User: What surface does this nanobody cover on its target, a DUF6415 family natural product biosynthesis protein from Streptomyces?

Target: MARADGTNSTLPVDVTLISETVSTALESREGTPDRATCETWYRWLAGHLALLAPIAVEQAPRWRDPQRTLLVEATAASVTRALADGLPADRHAAYVYVQELARECRGLLGLVLDQPRDGQ

Starting nanobody: EVQLVESGGGLVQPGGSLTLSCAASGSISNMIVLAWYRQAPGKKRELVAGILLNILIAYMDSVKGRFTISRDNAKNSVYLQMNSLRAEDTAVYYCAAVEIVGERISRYWGQGTLVTVSS

In silico complex, binder last:
Amino acid sequence: MARADGTNSTLPVDVTLISETVSTALESREGTPDRATCETWYRWLAGHLALLAPIAVEQAPRWRDPQRTLLVEATAASVTRALADGLPADRHAAYVYVQELARECRGLLGLVLDQPRDGQ
Amino acid sequence: EVQLVESGGGLVQPGGSLTLSCAASGSISNMIVLAWYRQAPGKKRELVAGILLNILIAYMDSVKGRFTISRDNAKNSVYLQMNSLRAEDTAVYYCAAVEIVGERISRYWGQGTLVTVSS
Repeated sequence: MARADGTNSTLPVDVTLISETVSTALESREGTPDRATCETWYRWLAGHLALLAPIAVEQAPRWRDPQRTLLVEATAASVTRALADGLPADRHAAYVYVQELARECRGLLGLVLDQPRDGQ
Repeated sequence: EVQLVESGGGLVQPGGSLTLSCAASGSISNMIVLAWYRQAPGKKRELVAGILLNILIAYMDSVKGRFTISRDNAKNSVYLQMNSLRAEDTAVYYCAAVEIVGERISRYWGQGTLVTVSS
């Protein structure tokens, strides 16, 4: 079984759990999940972002790549807006928010997993 | 539970400046988001400026370069410096904070302070 579990286990986040949360929220569906389901996913994604964002912020300057810093900042603006607004009452709007948050979580996880290499 | 109280609103001429303050009843150092929102009459409440994780600052496009959000953890306070004010900045301004503890997300809102920009 080829999993990245062992190589990423030194990070302070559960990569498998985060990836599964993102995949669940972004799975193609014929209908809109009920709002209670969206609220559960929103809560999990918000928690994952709270763990990932500080890591990404701490890592970004070490890459010495201004585009990576800009990407972290743009993600932070979108996440700030989503968290501060809260989950909309309307079920369809809530699902759109959750999907957006999941995409941000996926992007941030990717940035975190792409760590700067020692001695390069 | 944290209470937020805004102050500093008032009447100001176009081109003028105001500083809004938000005093929190408890620590703000652990808030994942500290933000200012505004709501003009007949419009949706909108994010003006926010601080994510004490580090990352976001502004709405129309206020970039004119407004500055800041925080003072020792005073449990958040500020919004507003310069070059325009008539369209007229709104009730709200302070907001978001805390995540375990799986619980708590959002706190102030009661608002009115800013009127008028000749």

Reply: It covers a mostly helical face, where alanines and other nonpolar residues lie among charged ones. The binder's CDR2 sits over target P54, V57, A76 and A77, CDR1 meets target L83, and CDR3 reaches target Y42 and R43. Framework Y37 hydrogen-bonds to target D85. All structures and outcomes here are computed predictions, not experimental measurements.

User: What does A58V in the binder's CDR2 do?

Reply: It ranks higher and becomes the template, the best design so far, on which the next step builds. Alanine touches target A77, while valine reaches A76 too, and binder I55 gains contact with target P54. The branched side chain probably covers these small alanines more fully.

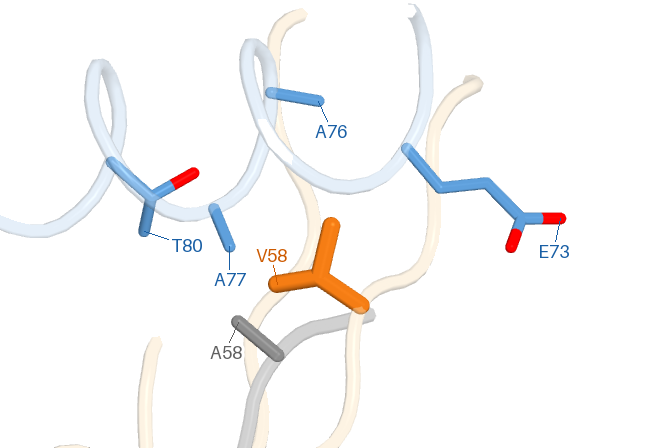
A58V beside target A76 and A77, with the old side chain gray, the new one orange and target residues blue. Here and below, any dashes link polar atoms that lie close in one sampled model; some don't hold up in repeat predictions, and the text doesn't count them.

User: And L53S, in the same loop?

Reply: Predicted binding is stronger, so serine joins the template. Leucine lies against target A50 and P54, whereas serine keeps only P54. A large hydrophobic side chain seems unnecessary here.

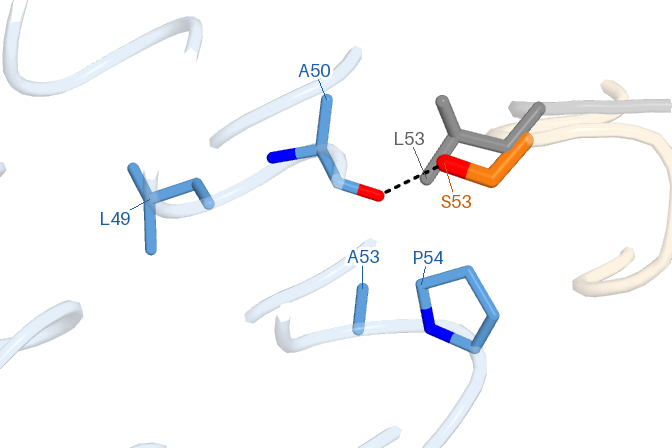
L53S near target A50, A53 and P54.

User: What about S53G, I55V and L56F together?

Reply: This step ranks higher, and all three carry forward. G53 has no lasting contact, but V55 extends from target V57 to P54 and E58. F56 keeps leucine's contacts with target V57 and A76 and adds E73 and A77, while a few contacts elsewhere are lost. An aromatic ring plausibly suits this alanine-rich patch, though the credit belongs to the group.

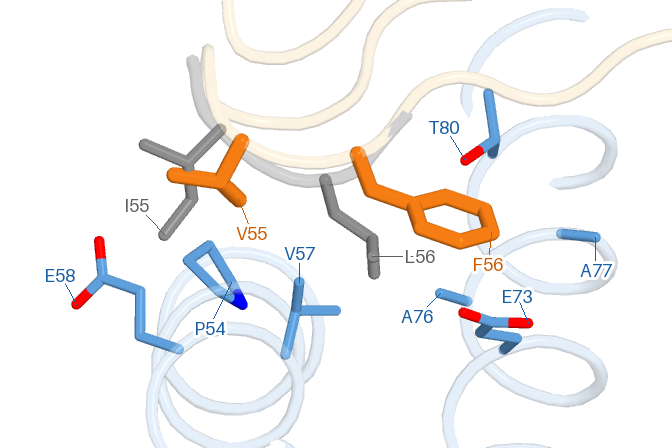
L56F and I55V with target P54, V57, E58, E73, A76 and A77.

User: What if V58E puts a charge into CDR2?

Reply: It strengthens predicted binding and enters the template. Valine touches target A77 and T80; glutamate keeps A77 and forms a salt bridge with target R81. That charge pairing probably outweighs the loss of T80 contact, both here and at binder V33.

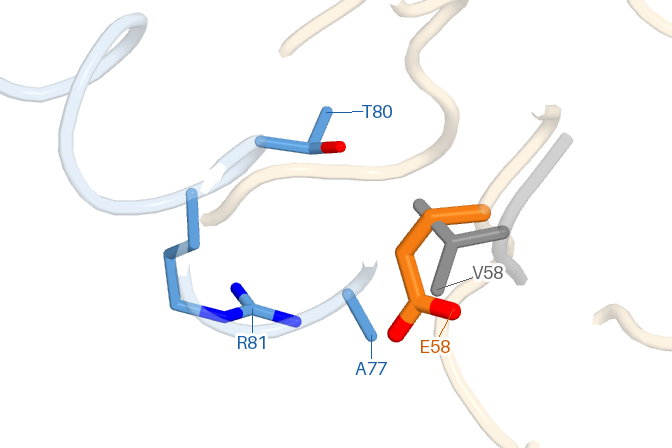
V58E beside target A77, T80 and R81.

User: How do I32A in CDR1 and E103G in CDR3 fare?

Reply: They rank about the same, so the template stays. A32 only grazes target A50, where isoleucine rests firmly. G103 gives up glutamate's hydrogen bond and packing with target W44 and just brushes R43. Binder E58 gains target T80. Neither original side chain appears essential.

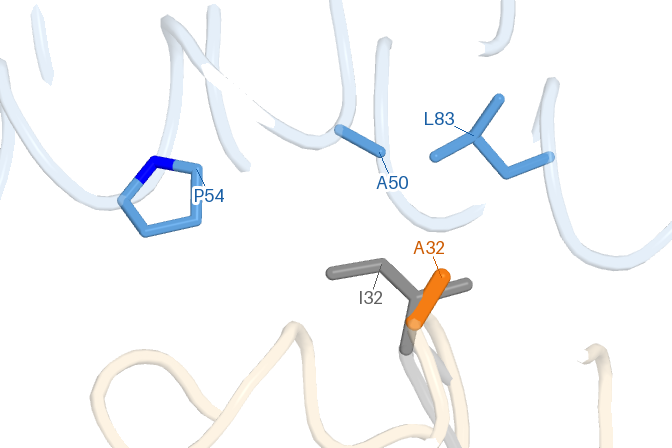
I32A near target A50, P54 and L83.

User: What happens with F56A?

Reply: Predicted binding is weaker. The ring spans target V57, E73, A76 and A77, and alanine holds none of them. Binder V55 also loses target P54 and E58. New contacts from binder L52 and I57 apparently cannot replace that coverage, and F56 stays.

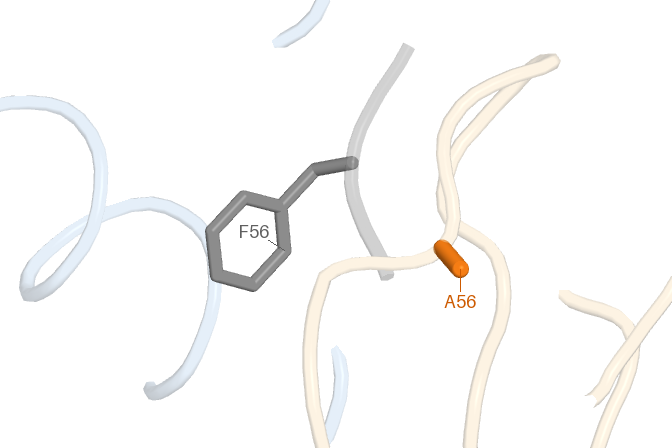
F56A, with the old binder laid onto the new pose and no target residue close enough to draw.

User: And I32A combined with N54D and E58V?

Reply: The ranking is essentially unchanged, and none is kept. A32 again loosens contact with target A50, and binder position 54 makes no stable contact either way. V58 trades the salt bridge to target R81 for contact with T80. Since glutamate beats valine as a single substitution, something may compensate here, perhaps the added contacts of binder L52 and I100.

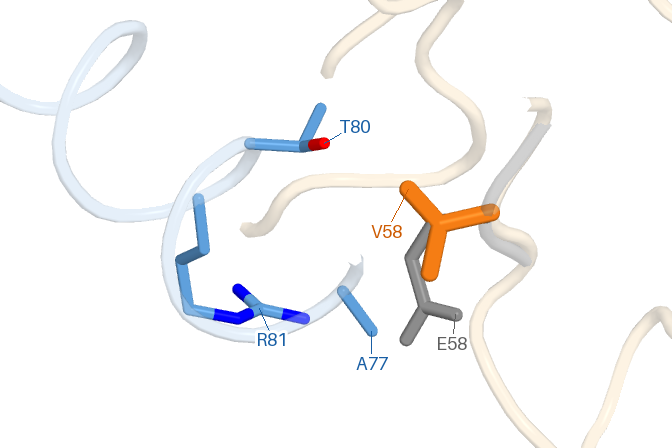
E58V beside target A77, T80 and R81.

User: What about L52F in CDR2 with V98I and I100L in CDR3?

Reply: This step ranks far lower. In the template, L52 lightly touches target A53, A76, T80 and L83, V98 skims target L83 and A84, and I100 rests on target A46. The variant cannot be placed reliably, so its contacts are unknown. Crowding by the ring is possible, but no substitution can be singled out.

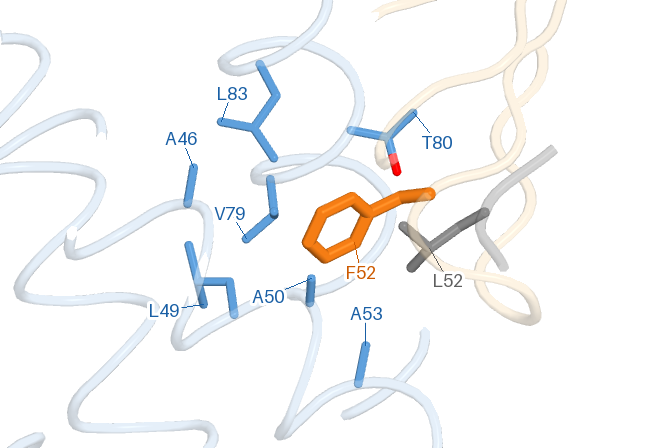
L52F among target A53, V79, T80 and L83.

User: What does G50Y do at the start of CDR2?

Reply: It makes predicted binding far weaker. Glycine scarcely reaches target T80, whereas tyrosine contacts A76, A77 and T80 and hydrogen-bonds to the A77 backbone. However, binder Y37 loses its hydrogen bonds to target D85, and binder V55 loses target V57. The added bulk probably shifts the binder off more valuable interactions.

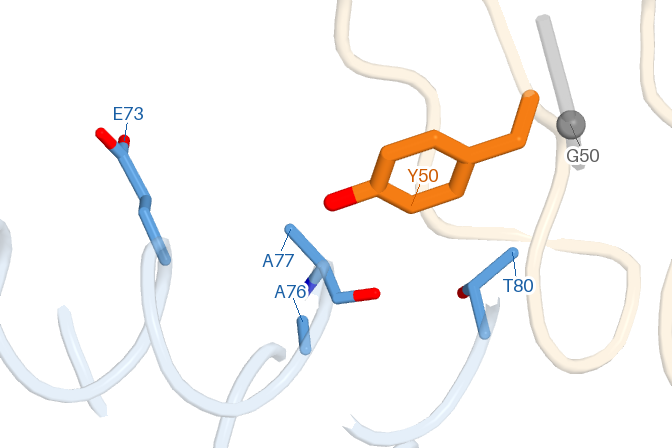
G50Y with target A76, A77 and T80.

User: And R107N in CDR3?

Reply: It ranks lower. Arginine hydrogen-bonds to target Y42 and the backbone of target L83, while asparagine, probably too short, has no steady partner. A new hydrogen bond from the binder's Y59 backbone to target R81 does not appear to compensate.

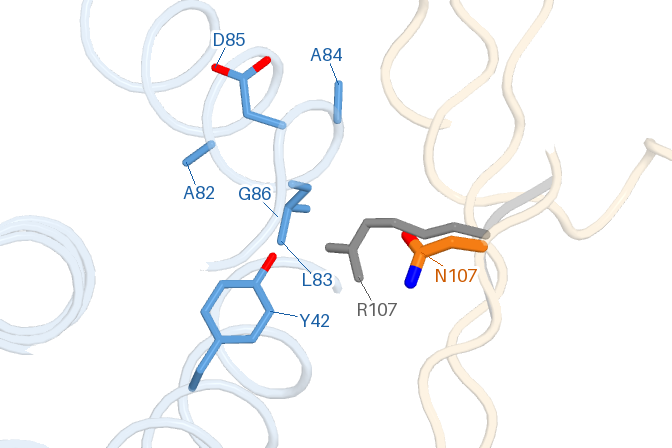
R107N near target Y42, L83 and G86.

User: How does V55K compare with the template?

Reply: Its predicted binding is weaker. Lysine keeps valine's contacts with target P54 and V57 and replaces packing against target E58 with a salt bridge. The contacts alone do not explain the drop; restraining and partly desolvating a flexible, charged side chain may cost more than the pairing returns.

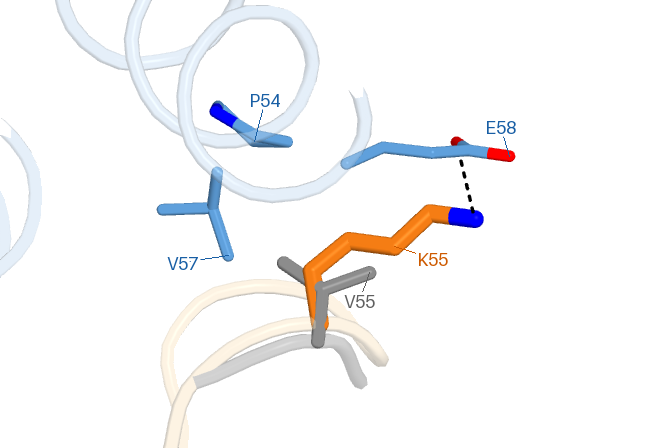
V55K beside target P54, V57 and E58.

User: What about V33Y in CDR1?

Reply: It ranks far lower. Valine sits against target L83, and with tyrosine no dependable arrangement of the complex emerges. The site may lack room for a ring.

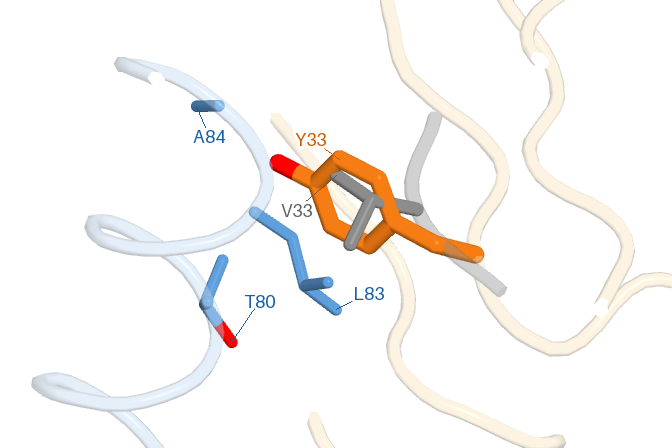
V33Y near target T80, L83 and A84.

User: What comes of L52M, F56W and E58Q together?

Reply: Predicted binding is far weaker. M52 settles against target A53, which leucine only skims, and W56 touches the same residues as phenylalanine. Q58 contacts target A77 and T80 but loses the salt bridge to R81. The lost charge or larger ring may contribute, though the contacts do not account for so large a fall.

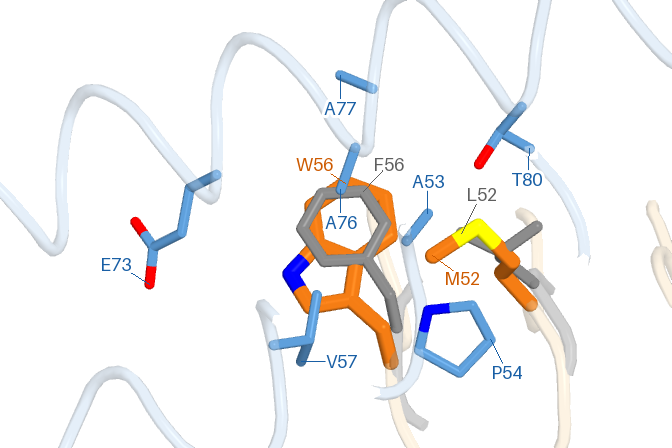
F56W and L52M with target A53, V57, E73, A76 and A77.

User: And R107F?

Reply: That substitution ranks far lower. Phenylalanine's side chain cannot make arginine's hydrogen bonds to target Y42 and L83, and the binder's placement becomes uncertain. Together with R107N, this suggests the position needs both reach and hydrogen-bond donors.

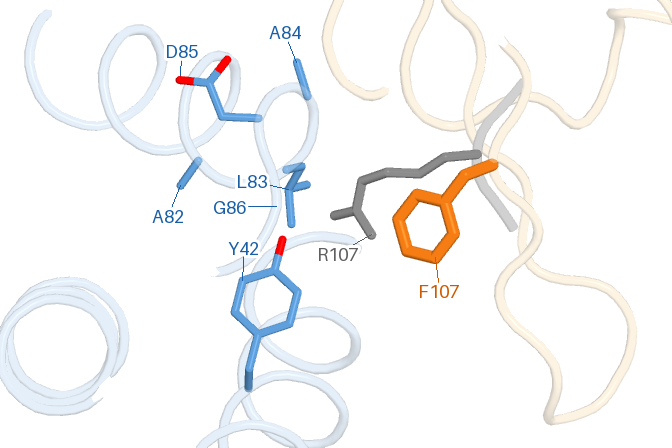
R107F laid onto the earlier design's pose, near target Y42 and L83.

User: What if V55I and E58A restore two starting residues?

Reply: The pair ranks far lower. I55 only brushes target P54 and V57 and loses target E58, while A58 keeps target A77 without the R81 salt bridge. Binder F56 also loses target A77, and binder E103 its packing against target W44. CDR2 seems to seat less well, though the two effects cannot be separated.

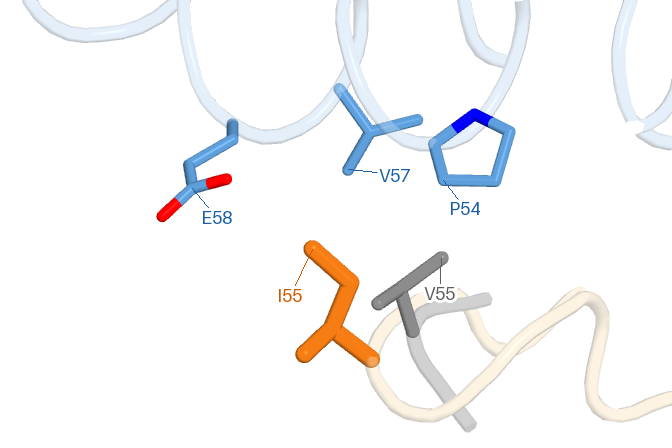
V55I beside target P54, V57 and E58.

User: How about I32A with E103L?

Reply: Predicted binding is stronger, and both enter the template. A32 keeps only a faint contact with target A50. L103 loses glutamate's hydrogen bond to target W44, but lies against both R43 and W44, and its backbone hydrogen-bonds to R43. Binder L52, E58 and I100 also gain contacts. Because I32A with E103G is neutral, leucine is the likely contributor, perhaps by covering the tryptophan ring and arginine's nonpolar stem.

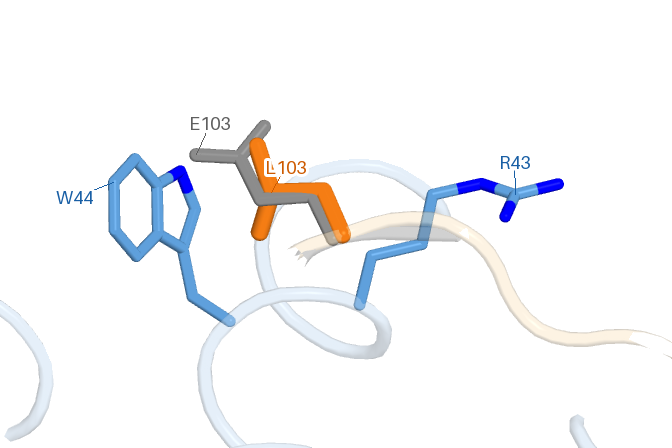
E103L with target R43 and W44.

User: What do G50Y, V98T and I100F do to that template?

Reply: They rank far lower, and the binder sits differently. Position 50 moves from target T80 to G47 and L51, position 98 from target L83 and A84 to P54, and position 100 from target A46 and L83 to A53 and V79. G50Y is a plausible cause given its earlier result alone, but the others may contribute.

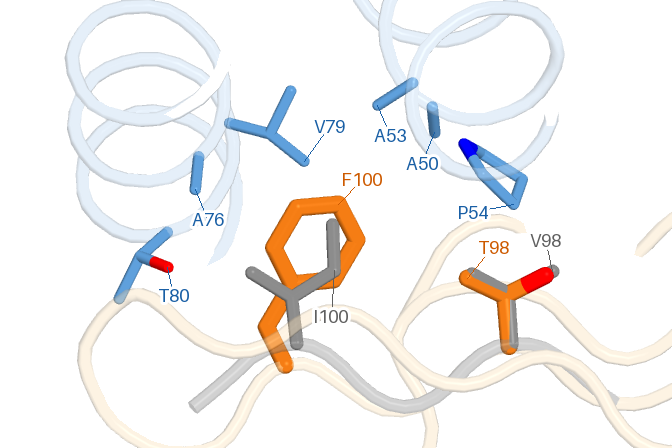
I100F and V98T near target A53, P54 and V79, with the old binder laid onto the new pose.

User: And V98I by itself?

Reply: Predicted binding is about the same, so valine stays. Isoleucine turns glancing contacts with target L83 and A84 into firmer contact with A84. This tolerance hints that the earlier fall with L52F and I100L is not due to V98I alone.

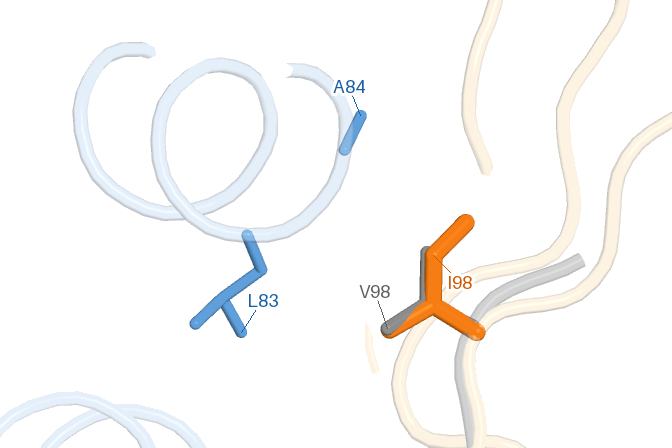
V98I beside target L83 and A84.

User: What does V33I do?

Reply: It ranks about level with the template and is not kept. Isoleucine adds target T80 and A84 to valine's L83 contact. Binder L47 gains target A84, while binder L52 loses target P54. A little extra bulk seems to fit here, without a predicted benefit.

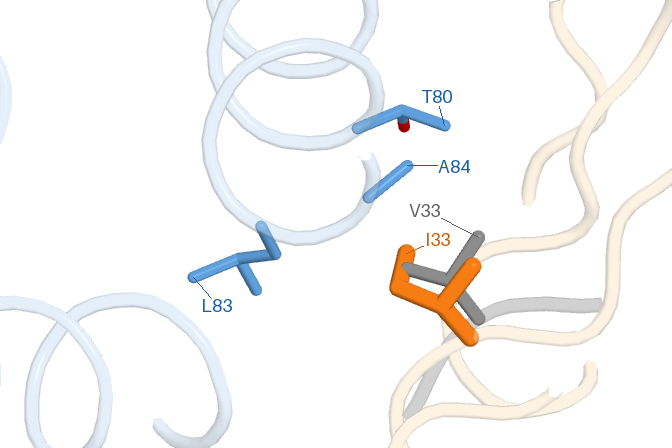
V33I near target T80, L83 and A84.

User: Which design ranks highest overall?

Reply: The template carrying I32A, L53G, I55V, L56F, A58E and E103L. It ranks far higher than the start, and its interface is predicted with confidence.

Its sequence: EVQLVESGGGLVQPGGSLTLSCAASGSISNMAVLAWYRQAPGKKRELVAGILGNVFIEYMDSVKGRFTISRDNAKNSVYLQMNSLRAEDTAVYYCAAVEIVGLRISRYWGQGTLVTVSS

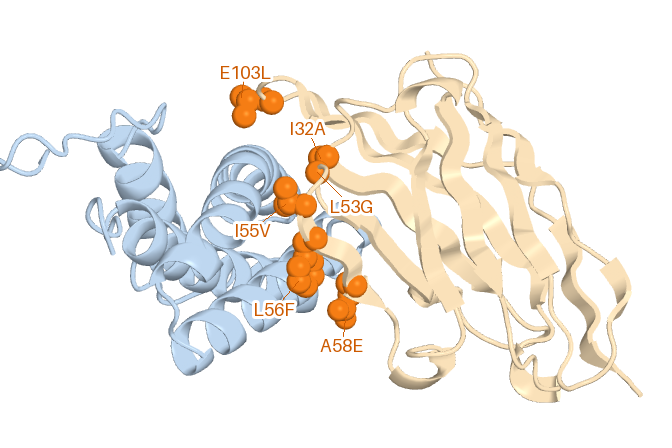
The whole final complex, with the target pale blue, the binder pale orange and side chains that differ from the start as orange spheres.

User: So what does this target want from a binder?

Reply: The predictions favor closely fitted nonpolar side chains over the helices, supported by specific polar contacts. In CDR2, that means V55 against target P54 and V57, the F56 ring over target A76 and A77, and E58 paired with target R81. In CDR3, they favor L103 against target R43 and W44, and R107 hydrogen-bonding to target Y42 and L83. Binder Y37, L47 and I105 also line the interface, though no step varies them.

Small residues suffice at binder positions 32 and 53, and valine or isoleucine serves at 33 and 98. The predictions disfavor tyrosine at 33 or 50, lysine at 55, alanine at 56, and asparagine or phenylalanine at 107. Extra contacts or a new salt bridge do not by themselves ensure stronger predicted binding.